# Substitutions in a nanobody against an HPt domain-containing protein

Our target was an HPt domain-containing protein from Flavobacteriaceae.

Target sequence: MEKPNLNYINNLSGNDDAFRGKIINTLKKELPKEVKEYYDQIEKGYFTEAAQIIHKIKHKIGIMGMEKSYYLTEEFERNLKNQSADSNAELKVEFNKILSTMQDFVDSL

Starting nanobody, numbered sequentially along the chain: QLQLVESGGGLVQAGGSMRLSCAASRNIDLLYMGWHRQAPGKQRELVAKIVLDLTYYADSVKGRFTISRDNTKNTVYLQMNSLKVEDTAVYYCAAFEPPAKRSYWGQGTQVTVSS

Every structure and every change in binding described here was predicted by a computational model, and none was measured.

## 1. Asp29Asn

We began in the nanobody's CDR1 with Asp29Asn, and predicted affinity decreased. Asp29 had rested against the target's His55 and formed a hydrogen bond with it. Asparagine kept the contact but lost the bond, suggesting that a neutral amide was a poorer partner for this histidine than a carboxylate. The starting design remained the parent, meaning the best design so far.

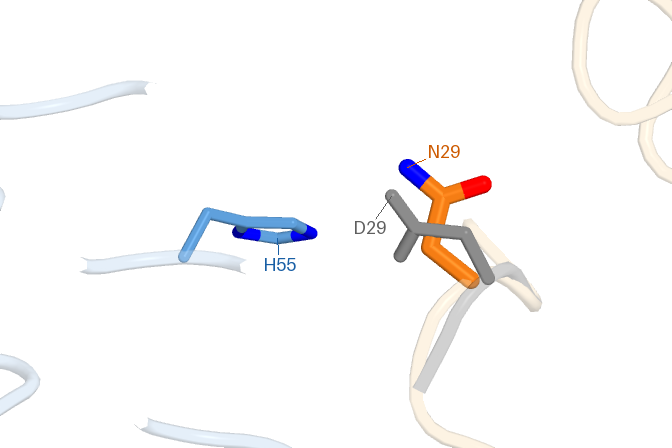
Asp29Asn beside the target's His55, with the old side chain in gray, the new one in orange and the target in blue. In every panel, a dashed line is a polar contact in that particular model; the text counts only contacts that most of the models share.

## 2. Leu54Tyr

With Leu54Tyr, in CDR2, predicted binding was sharply reduced. The leucine had nestled against the target's Phe19, Lys22 and Ile23, whereas the mutant could not be placed reliably on the target. A long, rigid ring may not have fitted against that helix, although there were no dependable new contacts to confirm this. We kept the leucine.

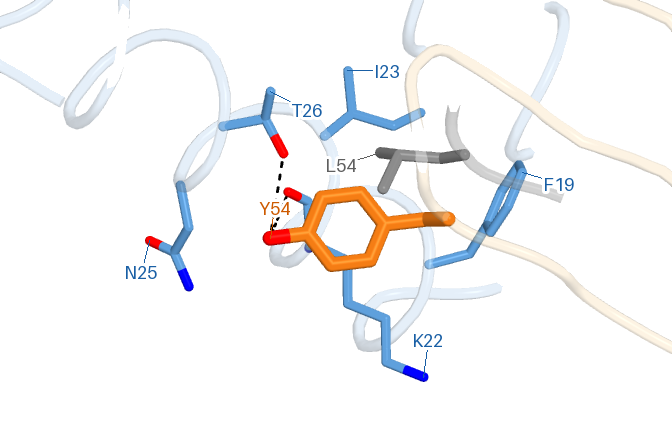
Leu54Tyr with the target's Phe19, Lys22, Ile23, Asn25 and Thr26.

## 3. Asp29Gly and Tyr56Lys

Pairing Asp29Gly in CDR1 with Tyr56Lys in CDR2 left predicted binding essentially unchanged. Glycine gave up the hydrogen bond to the target's His55 and only grazed His59. Lysine, like the tyrosine before it, lay against the target's Asp16 and Phe19, and it added a salt bridge to Asp16. A loss and a gain may have cancelled, and neither substitution was retained.

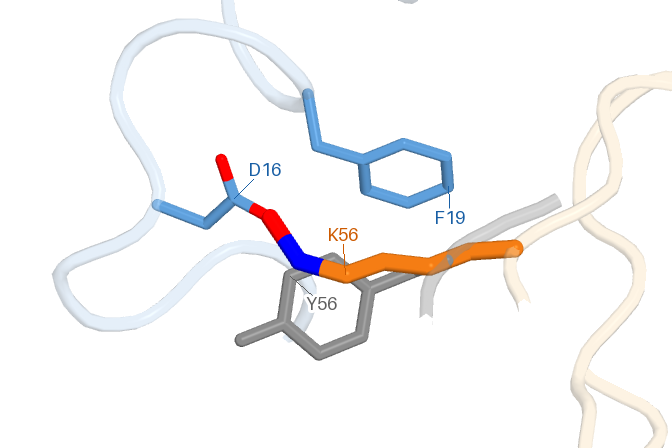
Tyr56Lys next to the target's Asp16 and Phe19.

## 4. Tyr56Asn

The single mutant Tyr56Asn scored above the parent. Asparagine preserved the contact with the target's Phe19 and formed a hydrogen bond to Asp16, which tyrosine had merely leaned on. This acidic loop residue seemed to suit a compact hydrogen-bond donor better than a bulky ring. The mutant became our new parent.

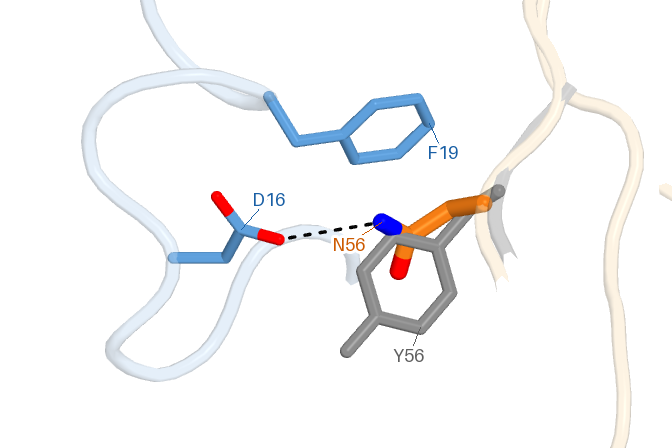
Tyr56Asn with Asp16 and Phe19 of the target.

## 5. Pro99His

Turning to CDR3, Pro99His scored about level with the parent. Proline had touched the target's Glu67 and Tyr70, while histidine lay against Tyr70 and Tyr71. An imidazole ring can pack well with aromatic neighbours, so this looked like an even exchange of contacts. Proline stayed.

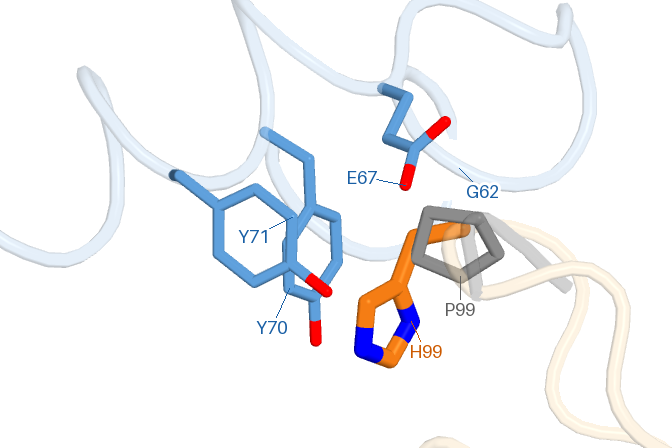
Pro99His among the target's Gly62, Glu67, Tyr70 and Tyr71.

## 6. Leu54Trp

Back in CDR2, Leu54Trp scored far below the parent and was dropped. In place of leucine's fit against the target's Phe19, Lys22 and Ile23, the model found no trustworthy binding arrangement. Tyrosine had behaved the same way, so the likeliest reading was that this site had room for a branched aliphatic side chain but not for a large aromatic one.

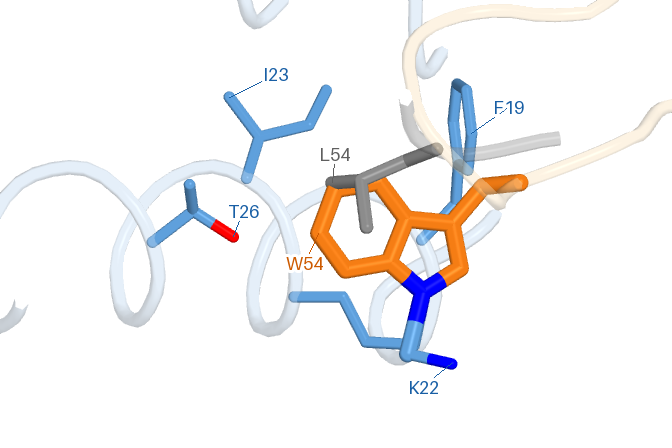
Leu54Trp alongside the target's Phe19, Lys22, Ile23 and Thr26.

## 7. Lys49Leu and Val51Met

Together, the CDR2 substitutions Lys49Leu and Val51Met were expected to reduce affinity. Leu49 touched the target's Leu12 and Phe19 but could not supply lysine's hydrogen bond to the Leu12 backbone. Met51 kept valine's contacts with the target's Leu12 and Ile23, while exchanging Phe19 for Ile63.

Elsewhere, the nanobody's Tyr32 lost the target's His59, and its Leu54 lost Phe19. Either the missing bond or the rearranged packing could have been responsible, and we carried neither substitution forward.

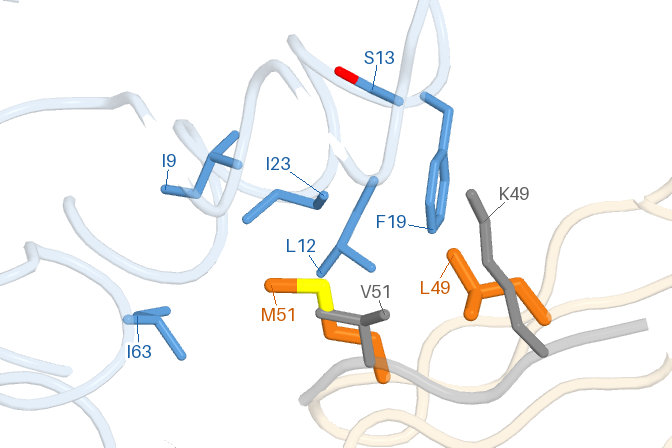
Val51Met and Lys49Leu with target residues including Leu12, Phe19, Ile23 and Ile63.

## 8. Glu97Leu

Predicted affinity hardly moved with Glu97Leu in CDR3. Neither side chain made a lasting contact with the target, which may explain why removing a charge mattered so little. Some CDR1 contacts shifted, with the nanobody's Leu30 leaving the target's His55 and His59 and its Leu31 reaching Gly62, but to no net benefit. The parent stood.

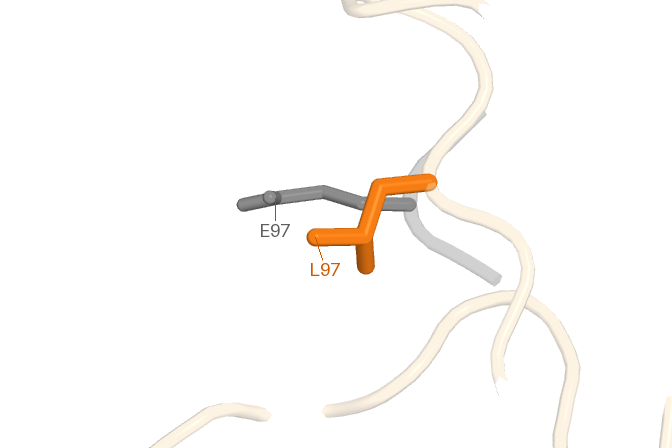
Glu97Leu, with no target residue near enough to be drawn.

## 9. Pro99Ser

For Pro99Ser in CDR3, predicted binding was reduced. Serine held on to the target's Tyr70 but lost proline's contact with Glu67. A small polar side chain offers less packing surface, and removing proline may also have loosened the loop. A new contact between the nanobody's Leu30 and the target's Tyr70 apparently did not compensate, and the mutant was set aside.

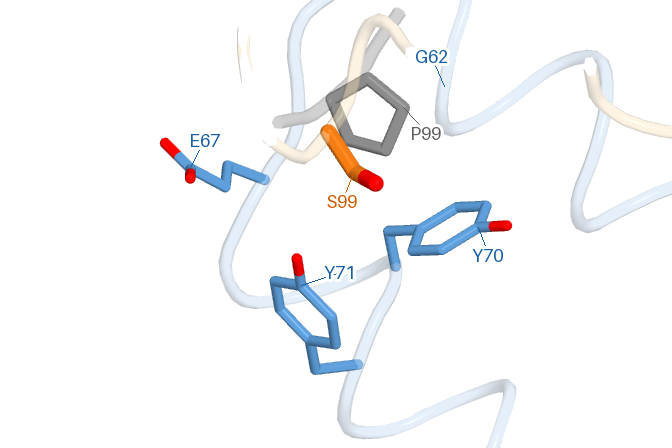
Pro99Ser near the target's Gly62, Glu67, Tyr70 and Tyr71.

## 10. Pro99Asn

At the same position, Pro99Asn scored below the parent. The nanobody was modelled in a different pose, in which residue 99 had left the target's Glu67 and Tyr70 and only brushed Tyr8. Taken with serine and histidine, this suggested that the patch preferred a ring to a small polar group. Again we kept proline.

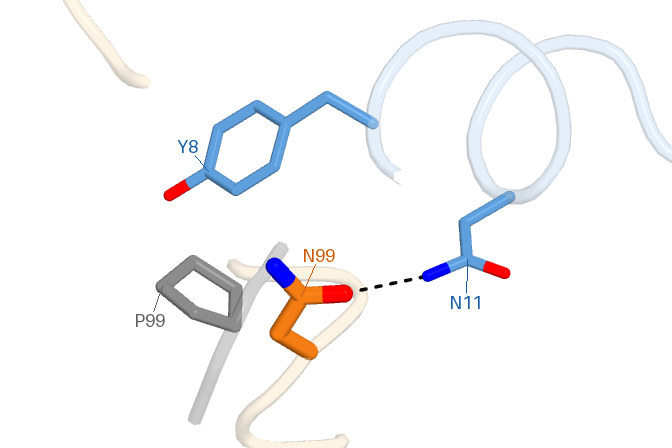
Pro99Asn near the target's Tyr8 and Asn11, with the old nanobody laid onto the new pose.

## 11. Val51Ala

When we made Val51Ala in CDR2, predicted affinity decreased. Valine had spanned the target's Leu12, Phe19 and Ile23, but alanine reached only Leu12. Trimming the side chain probably left this hydrophobic cluster underfilled, and valine was retained.

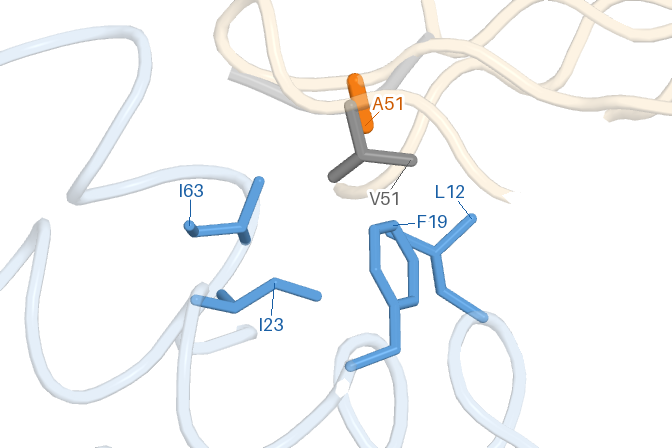
Val51Ala facing the target's Leu12, Phe19, Ile23 and Ile63.

## 12. Leu30Phe and Pro99Phe

Combining Leu30Phe in CDR1 with Pro99Phe in CDR3 was expected to enhance affinity. Where Leu30 had touched the target's His55 and His59, Phe30 covered His59, Gly62, Ile63 and Tyr70. Phe99 kept proline's target partners, Glu67 and Tyr70, and extended over Gly62, Gly65 and Met66. Glycines leave the backbone exposed, which plausibly gave these flat rings a surface to lie on.

Farther away, the backbones of the nanobody's Tyr32 and Thr55 gained hydrogen bonds to the target's Tyr8 and Lys22, respectively, while Tyr32 and Leu54 of the nanobody lost some packing. We could not divide the credit between the substitutions, and both entered the new parent.

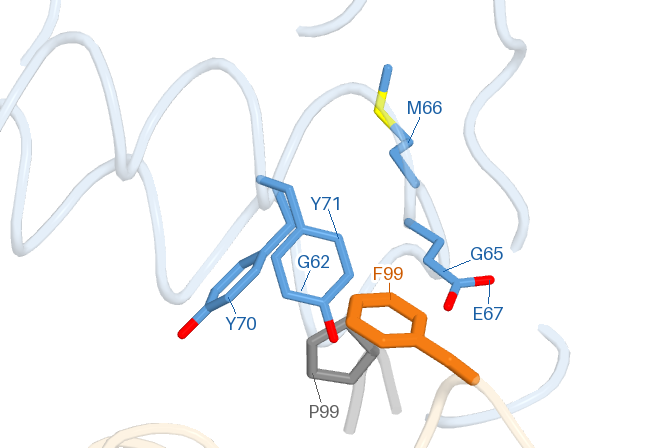
Pro99Phe with the target's Gly62, Gly65, Met66, Glu67, Tyr70 and Tyr71.

## 13. Phe30Leu and Asn56Val

The next mutant joined Phe30Leu in CDR1 with Asn56Val in CDR2, and predicted affinity decreased steeply. Leu30 still reached the target's His59, Gly62 and Tyr70 and gained a backbone hydrogen bond to Tyr8, but it lost Ile63. Val56 stayed on the target's Phe19, with no side-chain donor for Asp16.

The bond from the nanobody's Thr55 to the target's Lys22 also disappeared, as did the contact of its Leu52 with His59. Either substitution, or both, could have caused the drop, and the parent was kept.

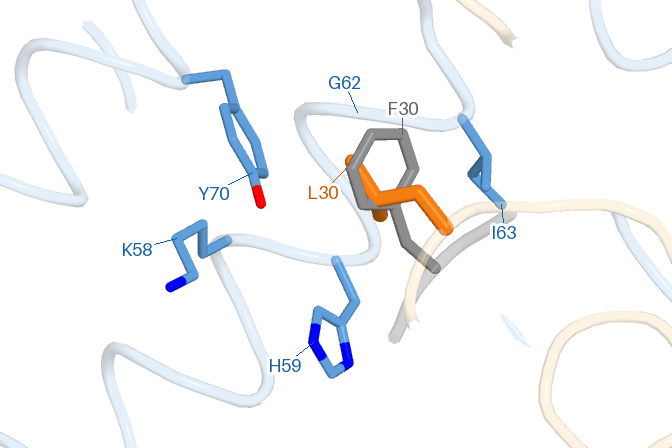
Phe30Leu amid the target's Lys58, His59, Gly62, Ile63 and Tyr70.

## 14. Phe96Leu

With Phe96Leu in CDR3, predicted binding was improved. Leucine preserved the backbone hydrogen bond to the target's Tyr8 and the packing against Tyr8 and Leu12, and it also reached Asn11. The nanobody's Phe99 meanwhile picked up the target's Tyr71. Perhaps the smaller side chain let the loop settle more closely. This mutant took over as the parent.

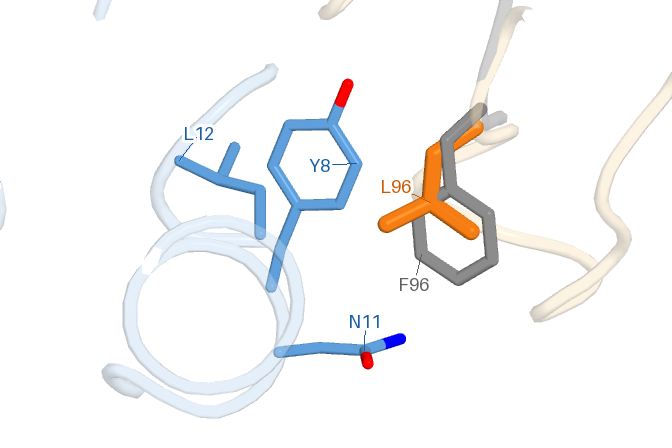
Phe96Leu beside the target's Tyr8, Asn11 and Leu12.

## 15. Ala100Lys

Further along CDR3, Ala100Lys left predicted binding about the same. Alanine had no persistent target contact, whereas lysine formed a salt bridge with the target's Glu67. The contacts alone did not explain the lack of benefit, though such pairs often barely repay the cost of shedding water and ordering a flexible side chain. Alanine remained.

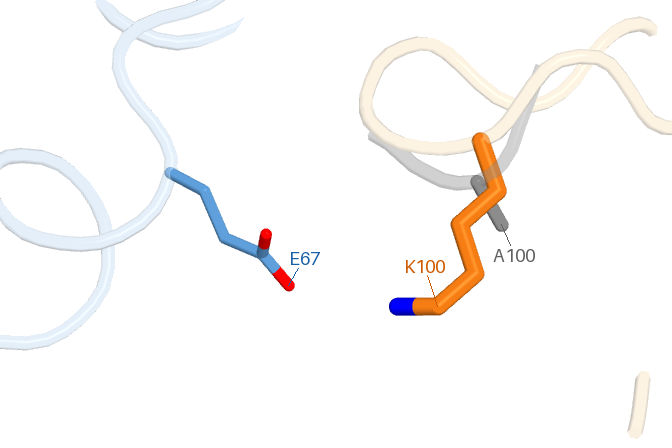
Ala100Lys and the target's Glu67.

## 16. Phe30Asn

In CDR1, Phe30Asn scored below the parent. Phenylalanine had been lying across the target's His59, Gly62 and Tyr70; asparagine kept His59 and hydrogen-bonded to Tyr70, but left Gly62. The nanobody's Thr55 also lost its bond to the target's Lys22, and its Phe99 lost Tyr71. Broad packing appeared to be worth more here than an added polar bond, and phenylalanine stayed.

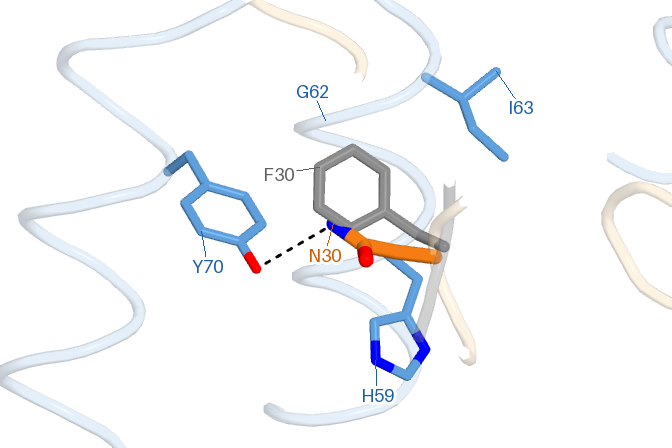
Phe30Asn with the target's His59, Gly62, Ile63 and Tyr70.

## What the predictions favored

The best design was mutant 14, which carried Leu30Phe, Tyr56Asn, Phe96Leu and Pro99Phe. It scored far above the starting nanobody, and its interface was predicted with confidence.

Final sequence: QLQLVESGGGLVQAGGSMRLSCAASRNIDFLYMGWHRQAPGKQRELVAKIVLDLTNYADSVKGRFTISRDNTKNTVYLQMNSLKVEDTAVYYCAALEPFAKRSYWGQGTQVTVSS

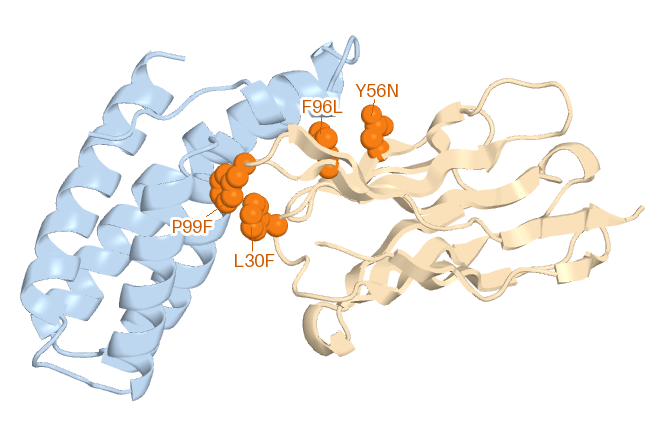
The whole final complex, with the target in pale blue, the nanobody in pale orange and the side chains that differ from the start as orange spheres.

So what did this target want from a binder? Around its Leu12, Phe19 and Ile23, the predictions favored branched aliphatic side chains in CDR2, namely Val51 and Leu54. Across the target surface from His59 to Tyr71, they favored the aromatic pair Phe30 and Phe99. Against the target's Tyr8, Asn11 and Leu12, leucine was preferred to phenylalanine at nanobody position 96.

The favored polar residues each had a specific partner. In the final model, the nanobody's Asp29 hydrogen-bonded to the target's His55 and His59, while its Asn56 and Lys49 engaged the target's Asp16 through a hydrogen bond and a salt bridge, respectively.

On the nanobody, the predictions argued against large aromatics at 54, alanine at 51, asparagine at 29 or 30, and small polar residues at 99. They also disfavored Lys49Leu with Val51Met, and Phe30Leu with Asn56Val. Leucine at 97 and lysine at 100 brought no clear gain. An extra polar contact was therefore no guarantee of higher predicted affinity, which seemed to depend on matching each side chain's size and shape to its patch of the target.